Scientist: The target is competence protein TfoX from Thalassospira, possibly just one domain of it.

Target sequence: MASVDNEFVLMVAELLGPLGVIRSRRMFGGFGLYCDGMFFAIIYDDVLYLKGDAETKDRFDAMGMSPFAVPSGRPMTLSYFEVPGDWLDDEDQLLEFAHMALGAAHRAQAAKNKSKKAKRKKTPDGETP

Starting minibinder: SEEKAIRAVEKMLLAIFAKVLDGDLPEKVLAFLKEGVRRAEKSGNEAEAYREVLFKILKAYLGDDELIERLVSLLPAEIVKKFVEELVELLEEQ

Folding the sequences together gives this model.
Amino acid sequence: MASVDNEFVLMVAELLGPLGVIRSRRMFGGFGLYCDGMFFAIIYDDVLYLKGDAETKDRFDAMGMSPFAVPSGRPMTLSYFEVPGDWLDDEDQLLEFAHMALGAAHRAQAAKNKSKKAKRKKTPDGETP
Amino acid sequence: SEEKAIRAVEKMLLAIFAKVLDGDLPEKVLAFLKEGVRRAEKSGNEAEAYREVLFKILKAYLGDDELIERLVSLLPAEIVKKFVEELVELLEEQ
Repeated sequence: MASVDNEFVLMVAELLGPLGVIRSRRMFGGFGLYCDGMFFAIIYDDVLYLKGDAETKDRFDAMGMSPFAVPSGRPMTLSYFEVPGDWLDDEDQLLEFAHMALGAAHRAQAAKNKSKKAKRKKTPDGETP
Repeated sequence: SEEKAIRAVEKMLLAIFAKVLDGDLPEKVLAFLKEGVRRAEKSGNEAEAYREVLFKILKAYLGDDELIERLVSLLPAEIVKKFVEELVELLEEQ
């Protein structure tokens, strides 16, 4: 079967379909995944990494999910955590943790929105009642 | 090896995209990137102009000038241009 895109990405997108509308975007070196327009995961070298934050960290750590790391002289890691490969055969567990990642993405967006509102309130007298 | 270096660059570029999507600096970074693209389009040496833009982006996140210079030099000019242009598009969506 001729695939226009990466077969792993297509399989993951199908497995994550219950979350909502899953879109992938090629991003040099890998792919970014979006659910209903919300960026929540990356794929690199056929490994899925889920967005985490302070609220997901204990659960991700308990499962041994290591952060995406760039090998360099200066350490660089992302708050995106490796999904064990065998979870691709365990849809319930995969979806549970993907939902937690989407929650982390929503919390990050909510924090951005609060920051924008505070900036507008403080800067001009364009505030409306 | 070259393969190892290329994969490190791939991971770094992906990490930068992810950090941009997660970060809080869209206006200043976007303005810098747009100015850099405009200057590169007018430059007599477009390839070098795009490499300079990429270098400054990486410096903002990594802070290691010698490493960054080596990594930027490993990329084909068309890849550097594509990365910078796609990053601008991504920031405009935010």

Nothing here has been made or tested, and all structures and binding effects are predictions.

Rate the first candidate, F83→M/E86→P in the binder's fifth helix: is it predicted to help, hurt, or be neutral?

Colleague: Neutral. Both original side chains rest against the target's F28, while the replacements only graze it. Binder F17 gains contact with target R25, and binder D22 with target F39, which may compensate. The starting design remains the baseline.

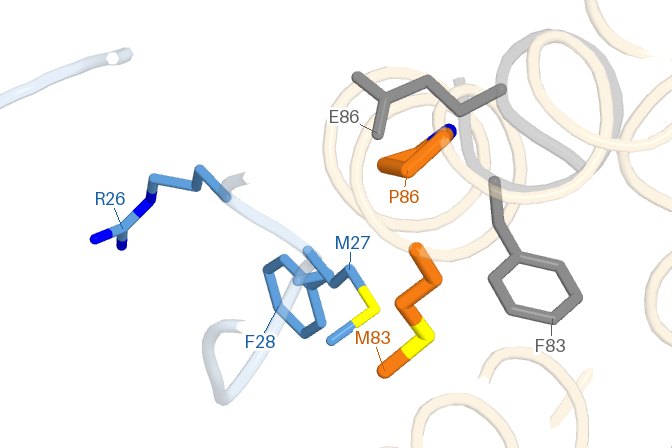
F83→M/E86→P near target R26, M27 and F28, with old side chains gray, new ones orange and target residues blue. The close-ups each come from a single predicted structure, whose polar contacts are dashed; the text counts only contacts that most of the models share.

Scientist: Is predicted binding preserved, improved, or reduced following G63→H, in a binder loop?

Colleague: Preserved. Histidine, like glycine, only brushes the target's R74, so the added side chain seems to find little to hold. The baseline stays.

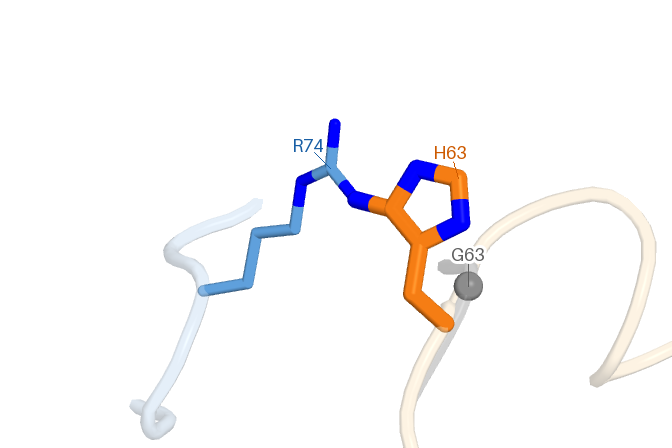
G63→H near target R74.

Scientist: Does L14→R/L90→F, in the first and fifth helices, improve predicted binding?

Colleague: No, it makes it worse, so the pair is dropped. L14 nestles among the target's M27, G30, Y44 and F68. Arginine keeps only Y44 of these and forms a salt bridge with target D45. At 90, leucine lies against target R25, whereas phenylalanine just skims R25 and Y34. A charge probably suits the largely nonpolar pocket around 14 poorly, but either replacement could be responsible.

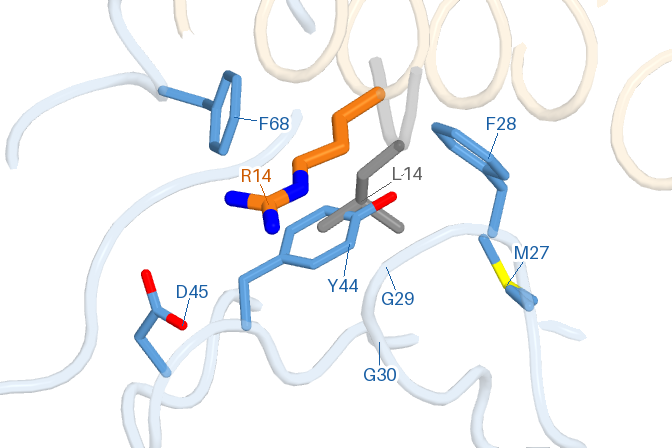
L14→R with target M27, G30, Y44, D45 and F68.

Scientist: I'm worried L14→H/K82→R might wreck binding. Should I be?

Colleague: No, the prediction leaves binding about where it was. Histidine keeps leucine's partners, adds the target's F31 and I42, and hydrogen-bonds to the backbone of target M27. In the fifth helix, arginine leans on target F28 as lysine does. The pocket appears to accept a polar ring, but the baseline stays.

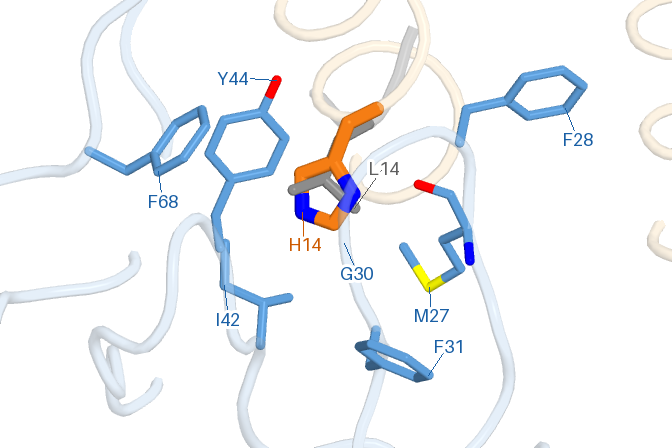
L14→H with target M27, G30, F31, I42, Y44 and F68.

Scientist: How do the predictions rate E89→D in the fifth helix: helps, hurts, or neutral?

Colleague: Neutral. Neither acid makes lasting contact with the target in this comparison. Binder L62 loses touch with target M76, at no evident cost. The baseline is unchanged.

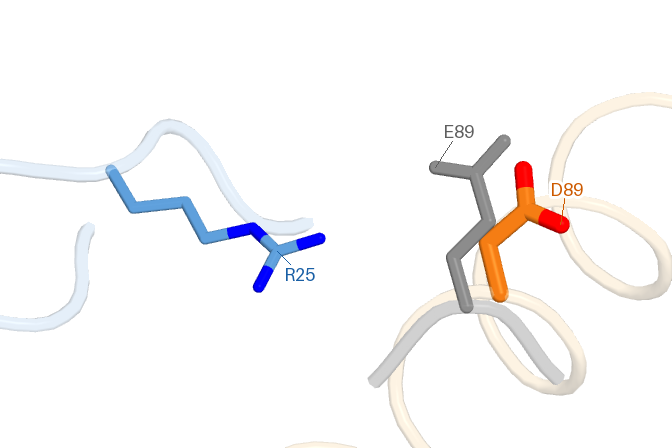
E89→D near target R25.

Scientist: Following D24→N, in the loop after the first helix, is modelled binding preserved, improved, or reduced?

Colleague: Preserved. Aspartate has no stable partner on the target, and asparagine only grazes target K112. The negative charge looks dispensable, though removing it brings no gain, so the baseline keeps it.

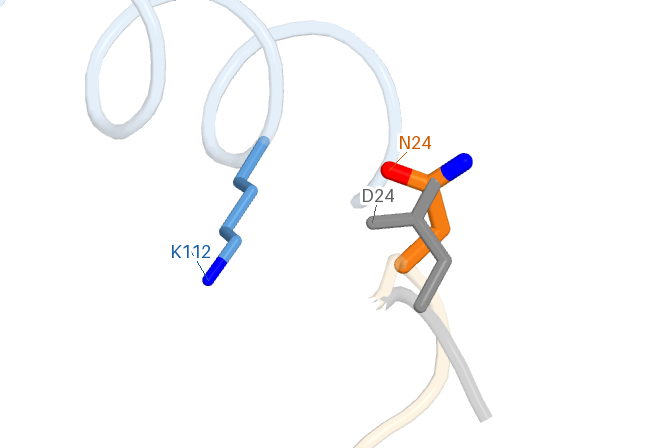
D24→N near target K112.

Scientist: Does L14→M improve binding in the predictions?

Colleague: No, it's roughly neutral. Methionine is flexible and nonpolar, and it retains the target's M27, G30, Y44 and F68 while reaching I42. Some contacts fade elsewhere, including binder E10 with target G29. The baseline keeps leucine.

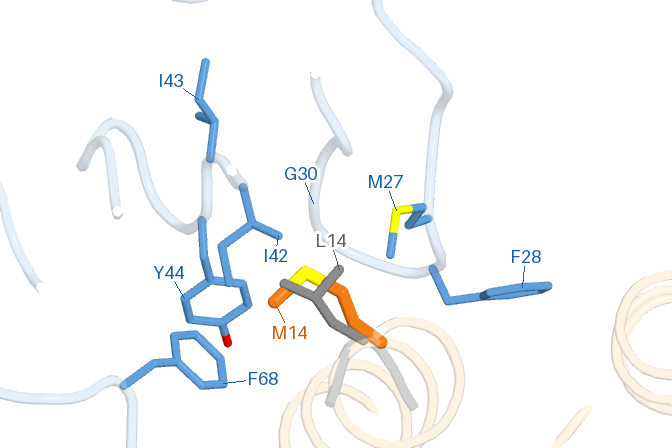
L14→M with target M27, G30, I42, Y44 and F68.

Scientist: Should I worry that L14→F might wreck binding?

Colleague: No, it's expected to leave binding alone. Phenylalanine meets the same target residues as methionine, again adding I42 to leucine's set. The pocket seems to accommodate several shapes without rewarding extra bulk, so the baseline stands.

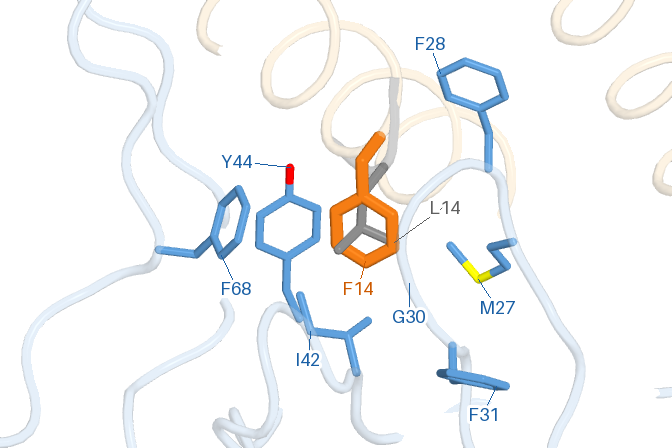
L14→F with target M27, G30, I42, Y44 and F68.

Scientist: Rate E10→D/D24→E, in the first helix and the following loop: helpful, harmful, or neutral?

Colleague: Neutral, by prediction. The shorter acid at 10 still lies against the target's G29, and the longer one at 24 still has no regular partner. Both keep their charge, and neither enters the baseline.

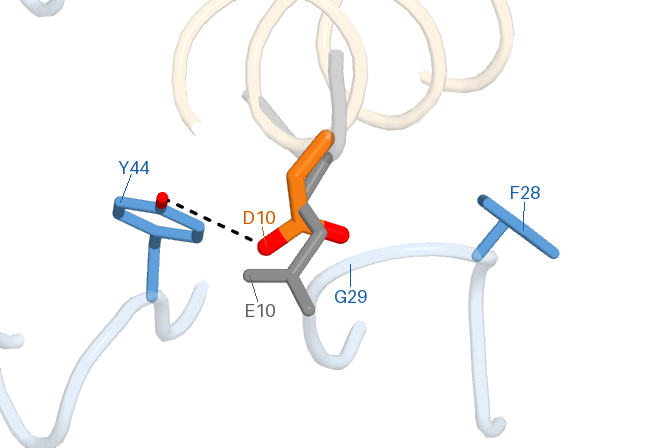
E10→D near target F28, G29 and Y44.

Scientist: Is predicted binding preserved, improved, or reduced with F32→W in the second helix?

Colleague: Improved, and this candidate becomes the baseline. The contacts don't explain why: neither ring engages the target, and binder A18 actually loses contact with target L78. The larger ring might adjust the binder's own core, but that is conjecture.

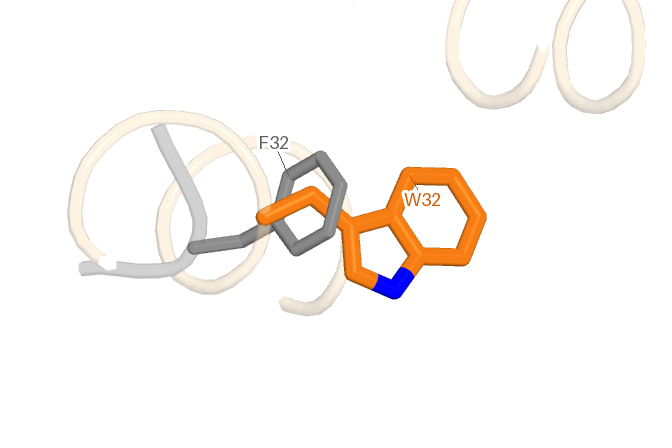
F32→W, with the old binder laid onto the new pose and no target residue close enough to draw.

Scientist: Does E86→Q improve predicted binding over the W32 baseline?

Colleague: No, it's about even. Glutamate sits against the target's F28, while glutamine only skims R26 and F28. Binder E10 gains a hydrogen bond to target Y44, possibly offsetting the looser contact. The baseline keeps glutamate.

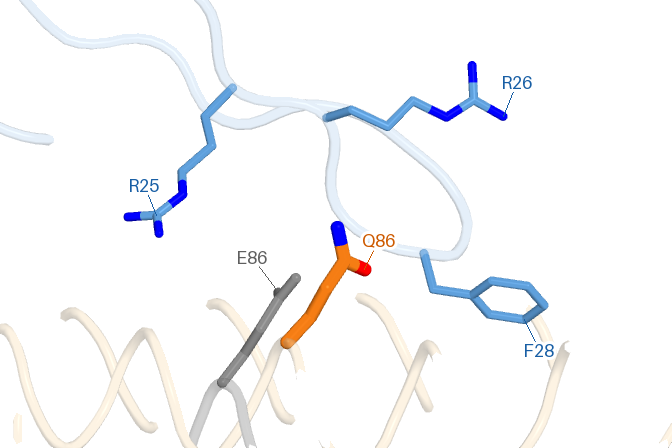
E86→Q near target R25, R26 and F28.

Scientist: I'm worried about A15→R in the first helix. Should I be?

Colleague: Yes, binding is predicted to worsen sharply, so alanine stays. Its methyl group fits against the target's L78. Arginine also reaches target F68 and A69, but binder K11 loses its hydrogen bond to the A69 backbone. A long, charged side chain probably crowds this nonpolar spot, so touching more residues need not mean fitting better.

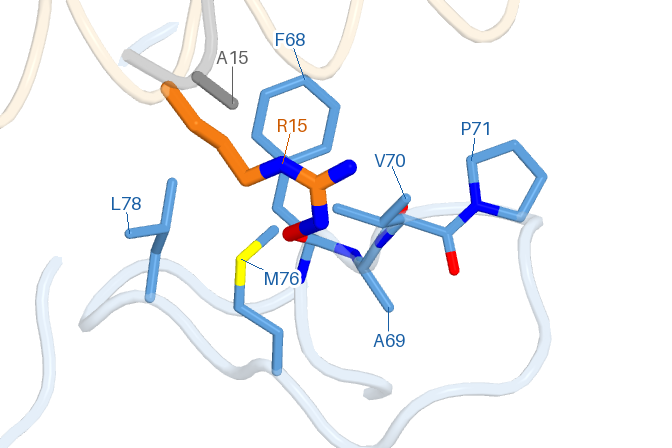
A15→R with target F68, A69, V70, P71, M76 and L78.

Scientist: Rate L62→M in the third helix: is it expected to help, hurt, or be neutral?

Colleague: It hurts, and is left out. Leucine rests on the target's M76, whereas methionine meets the polar S72 instead. That may be a poorer match for a nonpolar side chain. Still, the M76 contact also vanishes in some neutral candidates, so its loss is an incomplete explanation.

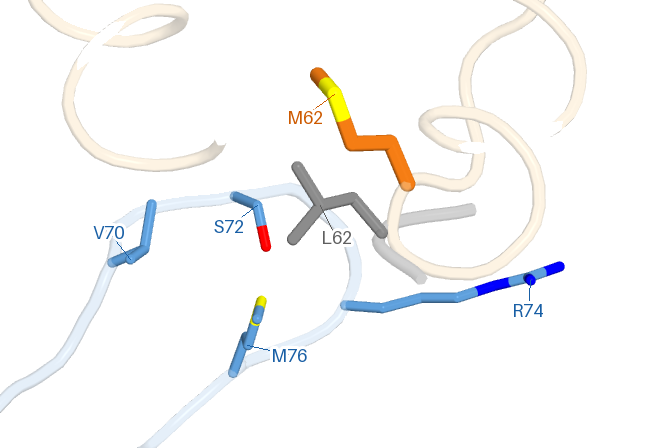
L62→M with target V70, S72, R74 and M76.

Scientist: With G23→Y/K82→R, is computed binding preserved, improved, or reduced?

Colleague: Reduced, so the baseline stays. Tyrosine, in the loop after the first helix, presses against the target's K112, which glycine only brushes. Arginine likewise firms up a light contact with target F28. Those gains don't account for the decline. Since K82→R also appears in a neutral pair, I suspect the loop needs glycine's backbone freedom, but neither replacement is tried alone.

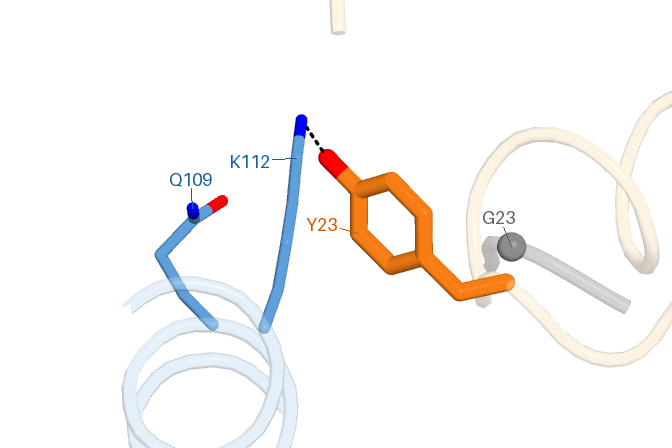
G23→Y near target Q109 and K112.

Scientist: Does F17→W/G63→E improve predicted binding?

Colleague: No, it weakens it, and neither is kept. In the first helix, tryptophan meets the target's M27 and F28 just as phenylalanine does. Glutamate turns a faint contact with target R74 into a salt bridge, while neighboring binder L62 loses target M76. The bulkier ring or an altered loop could be at fault, and the salt bridge isn't enough to rescue the pair.

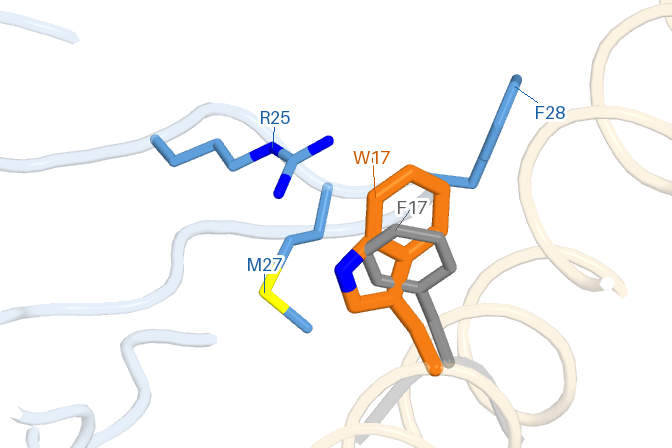
F17→W with target R25, M27 and F28.

Scientist: Might A18→F, also in the first helix, wreck binding?

Colleague: It is predicted to weaken it. Alanine sits against the target's F39, and phenylalanine extends to M27 and I42 as well. Nonpolar chemistry suits these neighbors, so size is the likelier problem: the ring may keep the helix from seating closely. The baseline retains alanine.

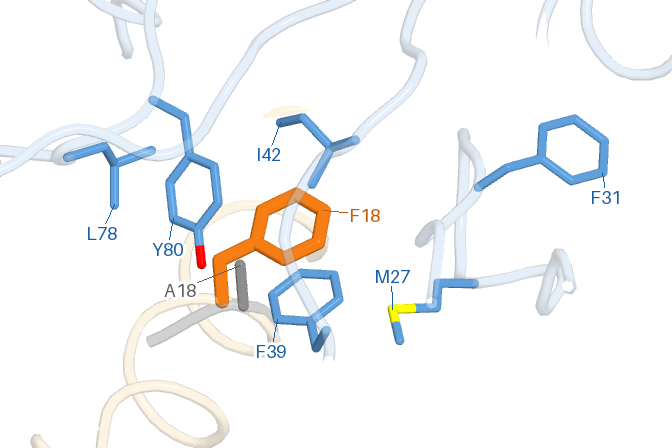
A18→F with target M27, F39, I42, L78 and Y80.

Scientist: Rate E27→P/L62→F, in a loop and the third helix: predicted to help, hurt, or be neutral?

Colleague: It helps greatly, and both join W32 in the baseline. Phenylalanine keeps leucine's contact with the target's M76 and adds V70, plausibly covering that nonpolar patch better. Neither residue at 27 engages the target, though proline could stiffen the binder's loop.

The first helix changes partners too. Binder E10 hydrogen-bonds to target Y44, and binder K11 meets target P71 while giving up its bond to the A69 backbone. Binder L14 and A18 lose target F68 and F39, respectively. Because the replacements come together, neither can take the credit alone.

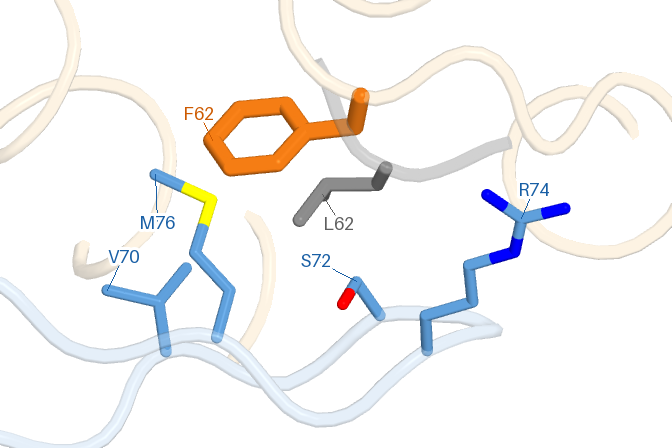
L62→F with target V70, S72, R74 and M76.

Scientist: Against that baseline, is predicted binding preserved, improved, or reduced following I57→L in the third helix?

Colleague: Preserved. Neither residue has a lasting contact with the target, and the two are alike in size and hydrophobicity. The baseline keeps isoleucine.

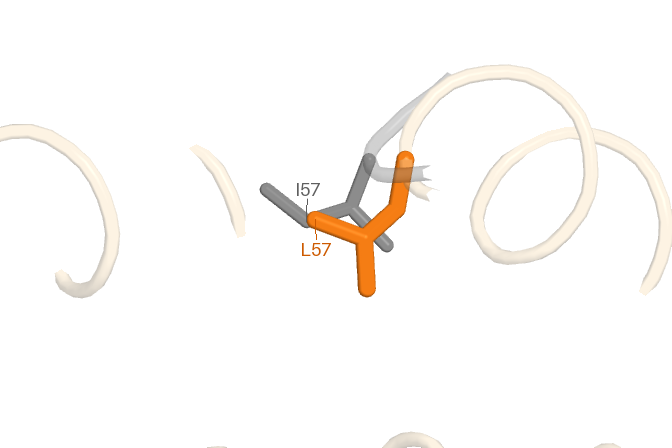
I57→L, with no target residue close enough to draw.

Scientist: Does E10→Q/K28→S improve modelled binding?

Colleague: No, it's roughly neutral, and the baseline holds. Like glutamate, glutamine lies against the target's F28 and Y44 and hydrogen-bonds to Y44, so that bond seems not to need a charge. Binder position 28, in a loop, stays clear of the target as either lysine or serine.

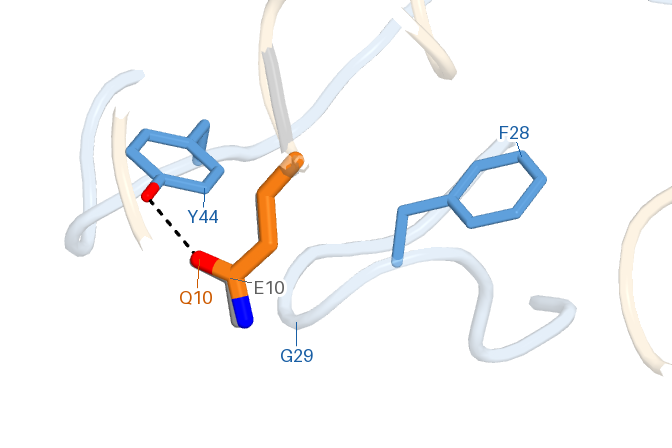
E10→Q with target F28, G29 and Y44.

Scientist: Which design comes out best overall?

Colleague: The one carrying E27→P/F32→W/L62→F. It is predicted to bind far better than the starting design, and its interface is modelled with confidence.

Final sequence: SEEKAIRAVEKMLLAIFAKVLDGDLPPKVLAWLKEGVRRAEKSGNEAEAYREVLFKILKAYFGDDELIERLVSLLPAEIVKKFVEELVELLEEQ

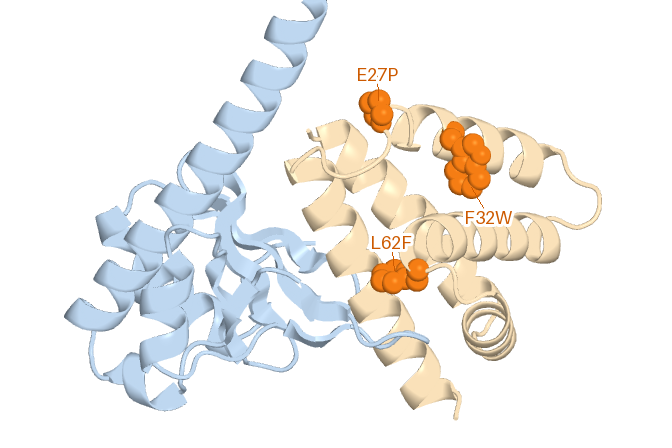
The final complex, with the target pale blue, the binder pale orange and side chains that differ from the start as orange spheres.

Scientist: So what does this target want from a binder?

Colleague: The predictions favor a first helix laid closely along the target's nonpolar strands and adjoining loop. Binder L13, L14, F17 and L21 cover the patch formed by target M27, F28, F39 and Y44. Position 14 accepts leucine, methionine or phenylalanine, and histidine in a paired replacement. Positions 15 and 18, beside target L78, favor small alanines.

On one flank, binder M12 and F62 cover target V70 and M76. The best design has an aromatic ring at 62, together with P27 and W32 away from the interface. On the other flank, binder L87 and L90 lie against target F28.

Polar contacts border these patches. Binder R7 pairs with target D45, binder D22 with target K51, and binder E89 and E93 with target R25, though these salt bridges aren't individually tested. Position 10 can hydrogen-bond to target Y44 as either glutamate or glutamine.

The predictions argue against arginine at 15 above all, then phenylalanine at 18 and methionine at 62. They also disfavor L14→R/L90→F, G23→Y/K82→R and F17→W/G63→E as pairs. Extra contacts or a new salt bridge are no guarantee of a gain, and the predictions seem to favor side chains that fit the space available.